Side-chain swaps in a minibinder against a Bacillales DUF664 protein

The target is a DUF664 domain-containing protein from Bacillales.

Target sequence: MNKTEYAWVRQTRGILFDFCGGLEPESLTRPLDGFGYASIRDMLVHTADCYRAWIGSFILSKTNKPLTPKEDIPNISLDGIRAIFDQADALVAELLGSPDSYMDEPIDKVIPWRTTGETLTITPRKLLMHTVTHEYHHKGQIVSMIRHLGYVPPNTDVLGTDD

Starting binder sequence: GKEEIEEFAEEFIKVINEEMKKQPRDPPVDQEVDELIMGIIKLLQEGGSAEEVEAEYEKHKEALGENFEPYKKQLEEHLEKALELARKNQ

Computed backbone of the complex, before any changes:
């Protein structure tokens, strides 16, 4: 994944955020059956945290505590979540500035936020792809949640993005 | 004793990490499972009661919701062992 491709990812996320900003506040935070009783807000926080976990913590070693504390999630605003995604974008930008030798060299270490000592061996290139595709997995869930709430969701396909 | 608890802890961590490798990897879910495991181990190491061990387990089981299901067999088996150890060391 290069900077141009990630810019498309950011555009699709921006479309989703703009739509979510127009939802009734109760719709944004309503737990939904069939989605583990998560809300759209919960899924957005979770998605942003996955970037801080895999990119910020595992690859770049910025922190051992990358996840939003559970007690903070109920009070986070959409702007607060945007701020987490801004941090995620800065981390990805830093990573994409790396040479191919770094991107393709396996990291083999303890997963920093795991207290059970689990290790993982993976390249930064593969883990970036995992993180982006995981965002799209959750984006698909969020689009379905929007429909369950009775809204018509926006088009968030990469095909619809601008170059 | 202490040695039995360490053997339990090593086996519990090992088995759950093996199961976790078979599942989709989701850092917040993985962290909740970790908190369950380490919470029980810490209680046993500190001489916690069977009632405290069960309460810790139920708290994290509830928090996991549907994400508990892939771990159910191993978590239930190890809860049983943890309760036996807690009663034995009281």
């Amino acid at each position: 994944m290069n900077k141009t491709e990630y810019a498309w990812v950011r555009q699709t996320r921006g479309i989703l955020f703009d739509f979510c900003g127009g939802l009734e506040p109760e719709s944004l935070t309503r737990p939904l059956d069939g989605f583990g009783y998560a809300s759209i807000r919960d899924m957005l926080v979770h998605t942003a945290d996955c970037y801080r976990a895999w990119i910020g913590s595992f690859i770049l070693s910025k922190t051992n505590k990358p996840l939003t504390p559970k007690e903070d999630i109920p009070n986070i605003s959409l702007d607060g979540i945007r701020a987490i995604f801004d941090q995620a974008d800065a981390l990805v930008a830093e990573l994409l500035g790396s040479p191919d030798s770094y991107m393709d060299e396996p990291i083999d270490k303890v997963i920093p936020w795991r207290t059970t000592g689990e290790t993982l061996t993976i390249t930064p290139r593969k883990l970036l792809m995992h993180t982006v595709t995981h965002e799209y997995h959750h984006k698909g869930q969020i689009v379905s949640m929007i429909r369950h709430l009775g809204y018509v969701p926006p088009n968030t396909d990469v095909l619809g993005t601008d170059d | 004793g202490k040695e039995e608890i360490e053997e339990f802890a090593e086996e519990f961590i090992k088995v759950i990490n093996e199961e976790m490798k078979k599942q989709p990897r989701d850092p917040p879910v993985d962290q909740e499972v970790d908190e369950l495991i380490m919470g029980i181990i810490k209680l046993l190491q500190e001489g916690g009661s069977a009632e405290e061990v069960e309460a810790e387990y139920e708290k994290h089981k509830e928090a996991l919701g549907e994400n508990f299901e892939p771990y159910k067999k191993q978590l239930e088996e190890h809860l049983e062992k943890a309760l036996e150890l807690a009663r034995k060391n009281q």

All structures and binding outcomes described here are computed, not measured.

The first variant is N17E/D26S/D30K/D34Q. In the starting binder, N17 hydrogen-bonds to target R114 and T116, D26 to target H46, and D34 to the backbone of target T115. D34 also forms a salt bridge with target R114, which D30 grazes. The variant is predicted to bind far more weakly and is dropped. It has no reliable bound structure, but replacing two acids near R114, one with lysine, plausibly spoils the charge match.

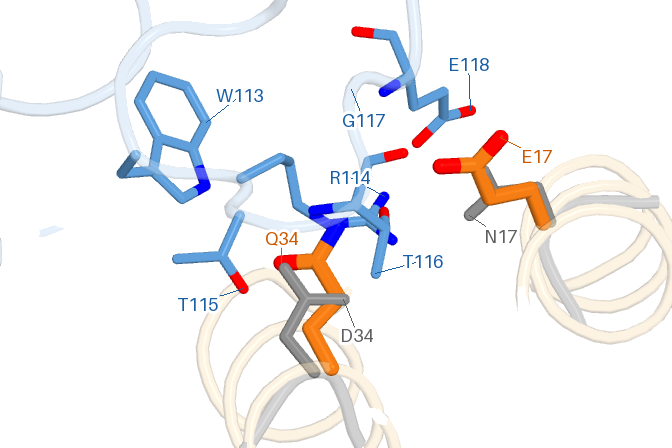
D34Q and N17E overlaid on the starting pose near target R114 and T116, with old side chains gray, new ones orange and target residues blue. In every panel, a dashed line is a polar contact in that particular model; the text counts only contacts that most of the models share.

K21R/D26Q/P27K/E35V alters binder P27, which nestles against target C50, A53, W54, L67 and W113. K21 brushes target E118, D26 bonds to target H46, and E35 pairs with target K70. The modelled interaction gets much weaker, and the binder cannot be placed with confidence. Lysine probably suits the proline's largely nonpolar pocket poorly, although the other swaps may contribute.

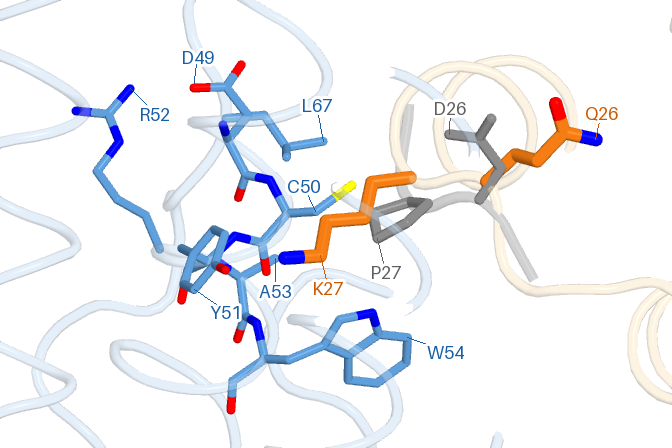
P27K and D26Q overlaid on the parent pose near target C50, A53, W54 and L67.

In D26L/Q31Y/E35D/E66K, the outgoing binder residues respectively bond to target H46, rest on L67, pair with K70 and lie near the like-charged D33. This variant comes out far behind in the prediction. No dependable pose is available to explain why, but any relief of repulsion from target D33 is evidently insufficient.

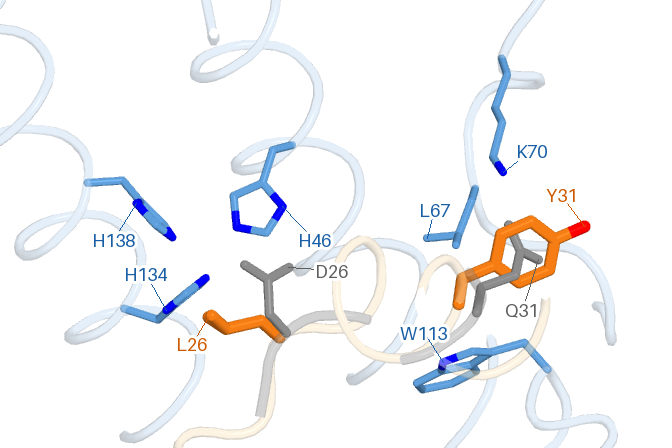
D26L and Q31Y with target H46, L67, K70 and H134.

M38F/E62K changes a methionine in binder helix 2 that skims target T115 and T116, and a helix 3 glutamate with no lasting target contact. The pair is predicted to bind more tightly and becomes the parent sequence for further swaps. F38 packs against both threonines, while binder N17 gains packing on target T116 and E66 bonds to the backbone of target G36. Fuller packing by the ring may help, but its effect cannot be separated from that of E62K.

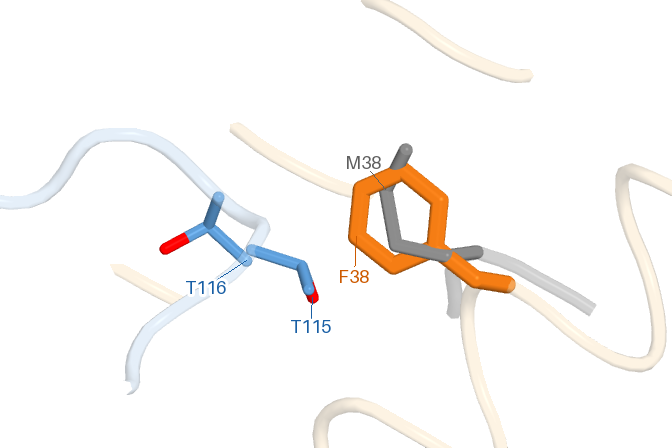
M38F with target T115 and T116.

N67H replaces an asparagine in binder helix 4 that hydrogen-bonds to the backbone of target G36. The modelled interaction gets stronger, and the swap joins the parent sequence. Histidine keeps the bond and also lies against G36, while binder D30 gains packing on target R114. Glycine leaves the backbone accessible, which likely suits a flat ring that can both bond and pack.

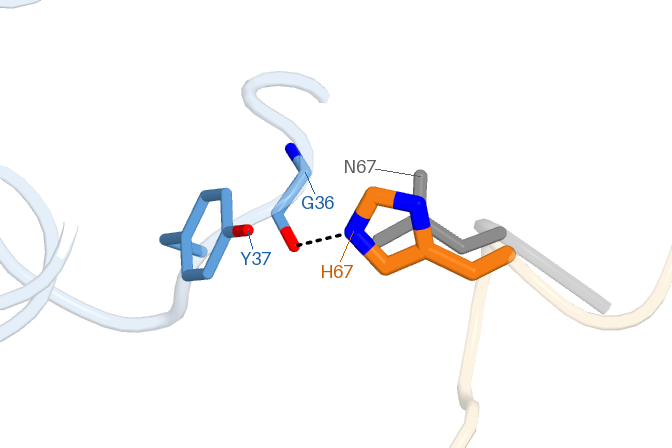
N67H with target G36 and Y37.

R25S changes a binder loop arginine that forms a salt bridge with target E118 while sitting near the positive target R114. The swap is computed to be strongly unfavorable. Serine touches target W54 and bonds to W113, but the pose shifts: binder N17 loses its bonds to target R114 and T116, and binder I13 leaves T116. The salt bridge may hold helix 1 in position, outweighing the nearby repulsion.

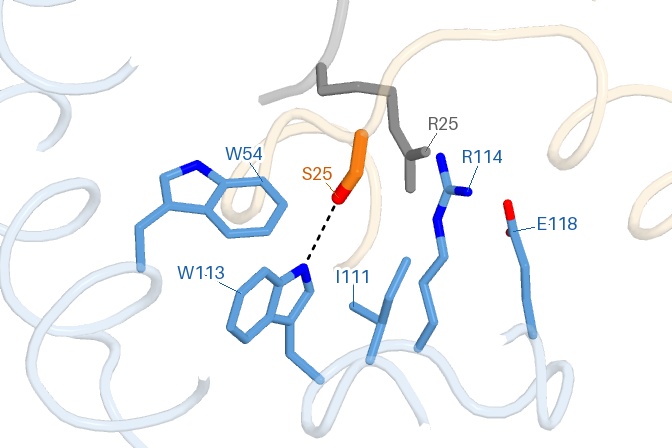
R25S with target W54, W113, R114 and E118.

R25M/D34E/F38Y/E66F changes the binder's salt-bridge partners for target E118 and R114, the ring lying on target T115 and T116, and the glutamate bonded to the target backbone at G34 and G36. Predicted binding is much weaker. M25 packs against target W54, I111 and L120, and E34 and Y38 bond to target T115, but both original salt bridges disappear and F66 makes only glancing contact. Binder I13 and N17 lose the same contacts as with R25S, suggesting that nonpolar packing cannot replace the arginine's charge pairing.

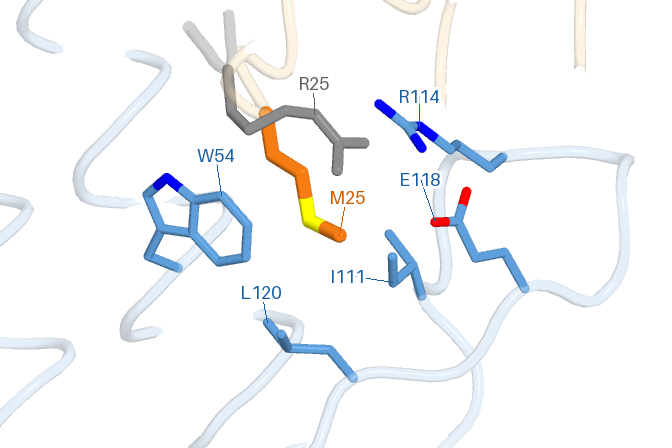
R25M with target W54, I111, E118 and L120.

N17Q lengthens a binder helix 1 residue that bonds to target R114 and T116 and rests against E118. The swap is expected to hurt and is set aside. Glutamine bonds to T116 but no longer to R114, and binder I13 loses its T116 packing. The longer amide seems to fit less well in this setting, despite new polar contacts from binder D26, D30 and D34.

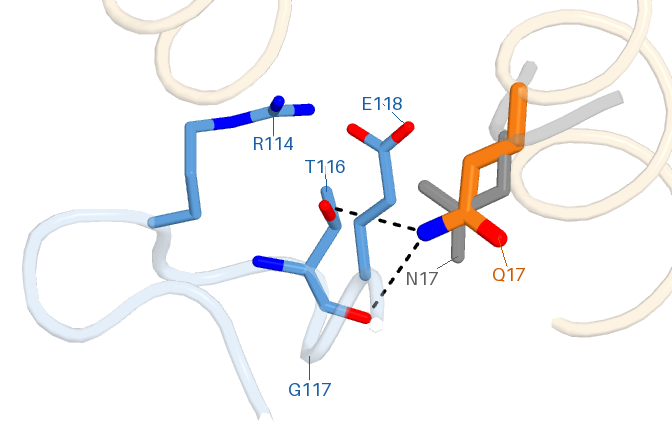
N17Q with target R114, T116 and E118.

P27V/E66D alters the binder proline in the pocket around target W54 and shortens the glutamate that reaches target G34 and G36. The pair falls far behind the parent sequence in the prediction. Valine touches the same pocket residues, whereas D66 scarcely reaches the glycines and binder H67 loses its hold on G36. Release of this target loop is a likely cause, though the loss of proline's rigidity may also matter.

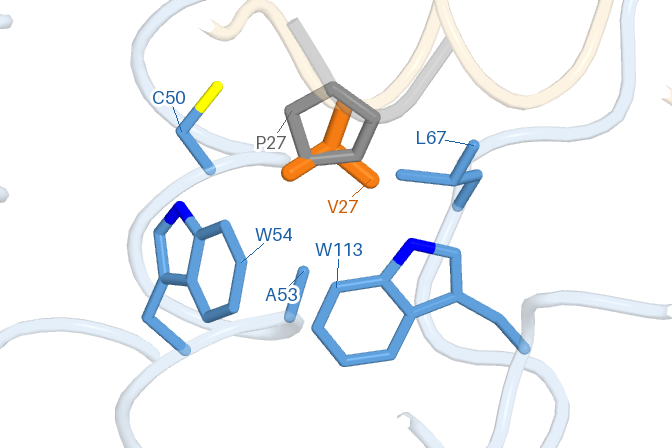
P27V with target C50, A53, W54, L67 and W113.

D26L/D34H replaces two binder aspartates, the first bonded to target H46 and H134, the second to target R114 and the T115 backbone. The modelled interaction weakens sharply, leaving no trustworthy pose. Leucine's side chain cannot hydrogen-bond and histidine has no negative charge, so either swap could be responsible.

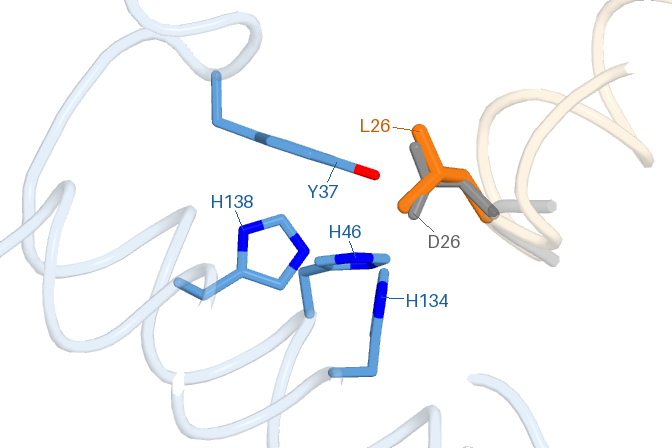
D26L overlaid on the parent pose near target Y37, H46, H134 and H138.

N17Q/P28E/D30E/F38M spans binder helices 1 and 2. Beforehand, N17 bonds to target R114 and T116, P28 rests on target H46 and L67, D30 bonds to target W113 and touches R114, and F38 covers target T115 and T116. The combination comes out ahead in the prediction and becomes the parent sequence. E28 hydrogen-bonds to target Y37 and H46, E30 forms a salt bridge with R114, and Q17 and binder D34 both bond to T116. M38 retains the threonine packing. The glutamates' reach plausibly supplies the gain, though neither is tested alone. Since N17Q by itself is computed to be unfavorable, its companions appear to offset or remove its cost.

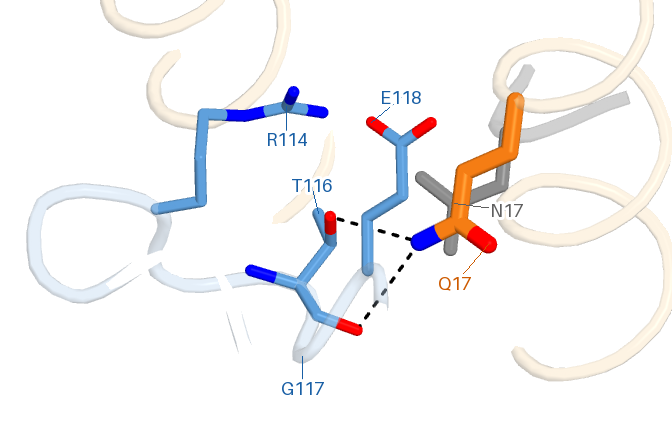
N17Q, within the combined variant, with target R114, T116 and E118.

Q17F/E30R/D34L/E66S replaces the binder amide bonded to target T116, both acids paired with target R114, and the glutamate on target G34 and G36. These swaps are expected to hurt greatly. No credible complex emerges, but putting an arginine beside R114 while removing its acidic partners probably turns attraction into repulsion.

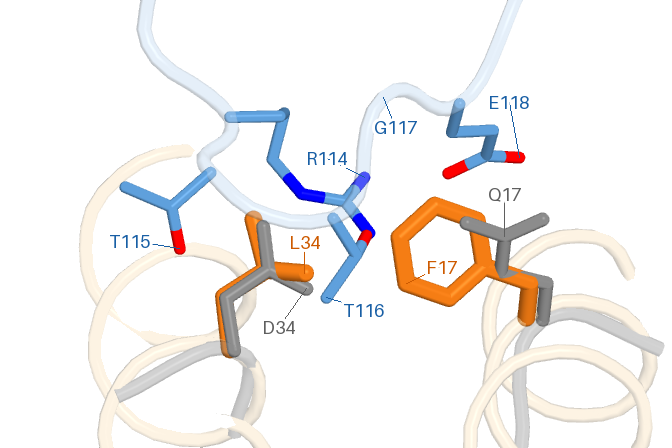
D34L and Q17F overlaid on the parent pose near target R114, T116 and E118.

In K21R/E28K/D34V/I37V, the original K21 grazes target E118, E28 bonds to target Y37 and H46, D34 grips target R114 through T116, and I37 leans on target T116. The variant is predicted to bind much more weakly. Its placement is too uncertain to assign contacts, although losing the two bonded acids seems likelier to matter than the two conservative swaps.

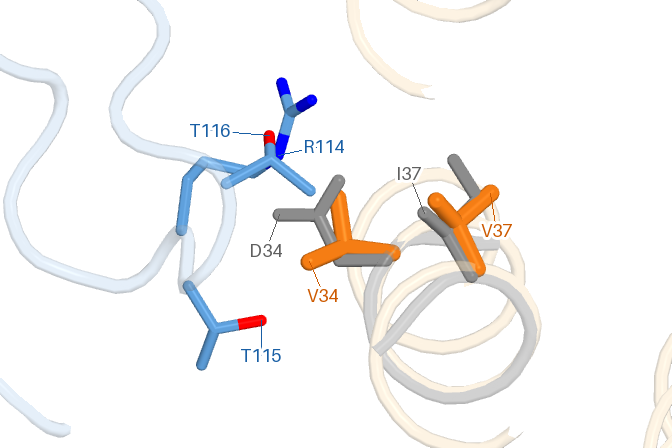
D34V and I37V overlaid on the parent pose near target R114, T115 and T116.

E28I/D34R changes just those two binder acids, the partners of target Y37 and H46 and of target R114 through T116. The result is computed to be highly unfavorable, again without a reliable pose. Isoleucine cannot reproduce the glutamate's hydrogen bonds, and arginine would presumably repel R114.

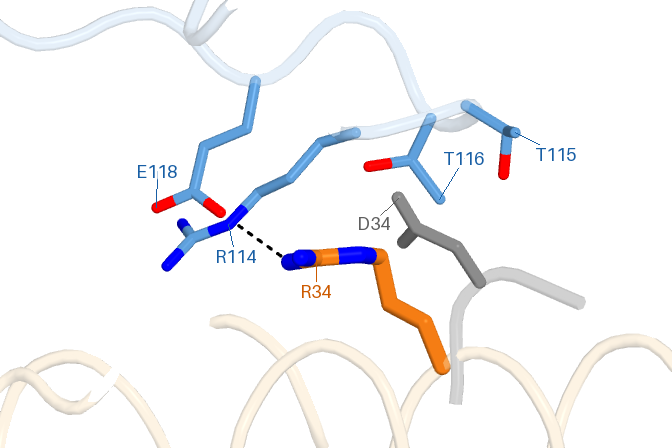
D34R with target R114, T115, T116 and E118.

V29E/D34L/E66H/H67N alters binder V29, which brushes target Y37, along with D34 on the target's R114 loop and E66 and H67 on the backbone around target G36. The modelled interaction becomes far weaker. E29 remains peripheral, and L34 packs against target R114 and T116 without polar bonds. H66 rests on target D33, N67 hardly reaches G36, and binder E28 loses Y37. Lost polar bonds at both target loops probably account for the decline.

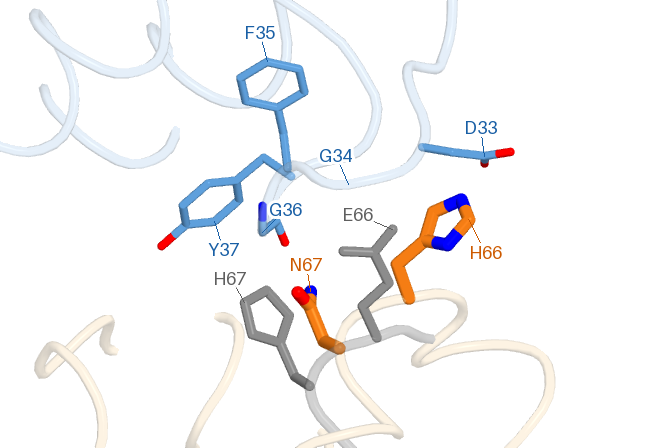
E66H and H67N with target D33, G34, G36 and Y37.

The best design overall carries N17Q/P28E/D30E/E62K/N67H, with position 38 back at methionine, and is predicted to bind far more tightly than the start.

Final binder sequence: GKEEIEEFAEEFIKVIQEEMKKQPRDPEVEQEVDELIMGIIKLLQEGGSAEEVEAEYEKHKKALGEHFEPYKKQLEEHLEKALELARKNQ

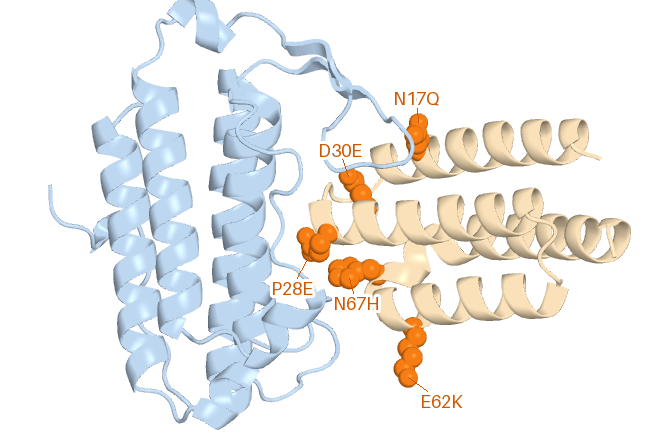
The final complex, with the target pale blue, the binder pale orange and side chains that differ from the start as orange spheres.

The predictions favor a binder that surrounds a small nonpolar anchor with well-placed polar groups. Binder P27 occupies the pocket of target C50, A53, W54, L67 and W113, flanked by acids at 26 and 28 that bond to target H46 and its neighbors H134 and Y37. The target loop from R114 to E118 is best met by aspartate at binder position 34, glutamate at 30, arginine at 25 and an amide at 17, with nonpolar support from I13, M20, I37 and M38. The target backbone at G34 and G36 suits glutamate at binder position 66 and histidine at 67, while binder E32 and E35 pair with target K70.

Single swaps directly support R25 and H67, and show that glutamine at 17 is no predicted gain by itself; the other preferences rest on combined swaps and modelled contacts. Every variant that replaces binder R25, D26, P27, D34 or E66 falls far behind in the prediction, even those exchanging one acid for the other. The predictions therefore favor keeping those residues, avoiding positive charge at binder positions 28, 30 and 34, and not trading hydrogen bonds or salt bridges for nonpolar bulk.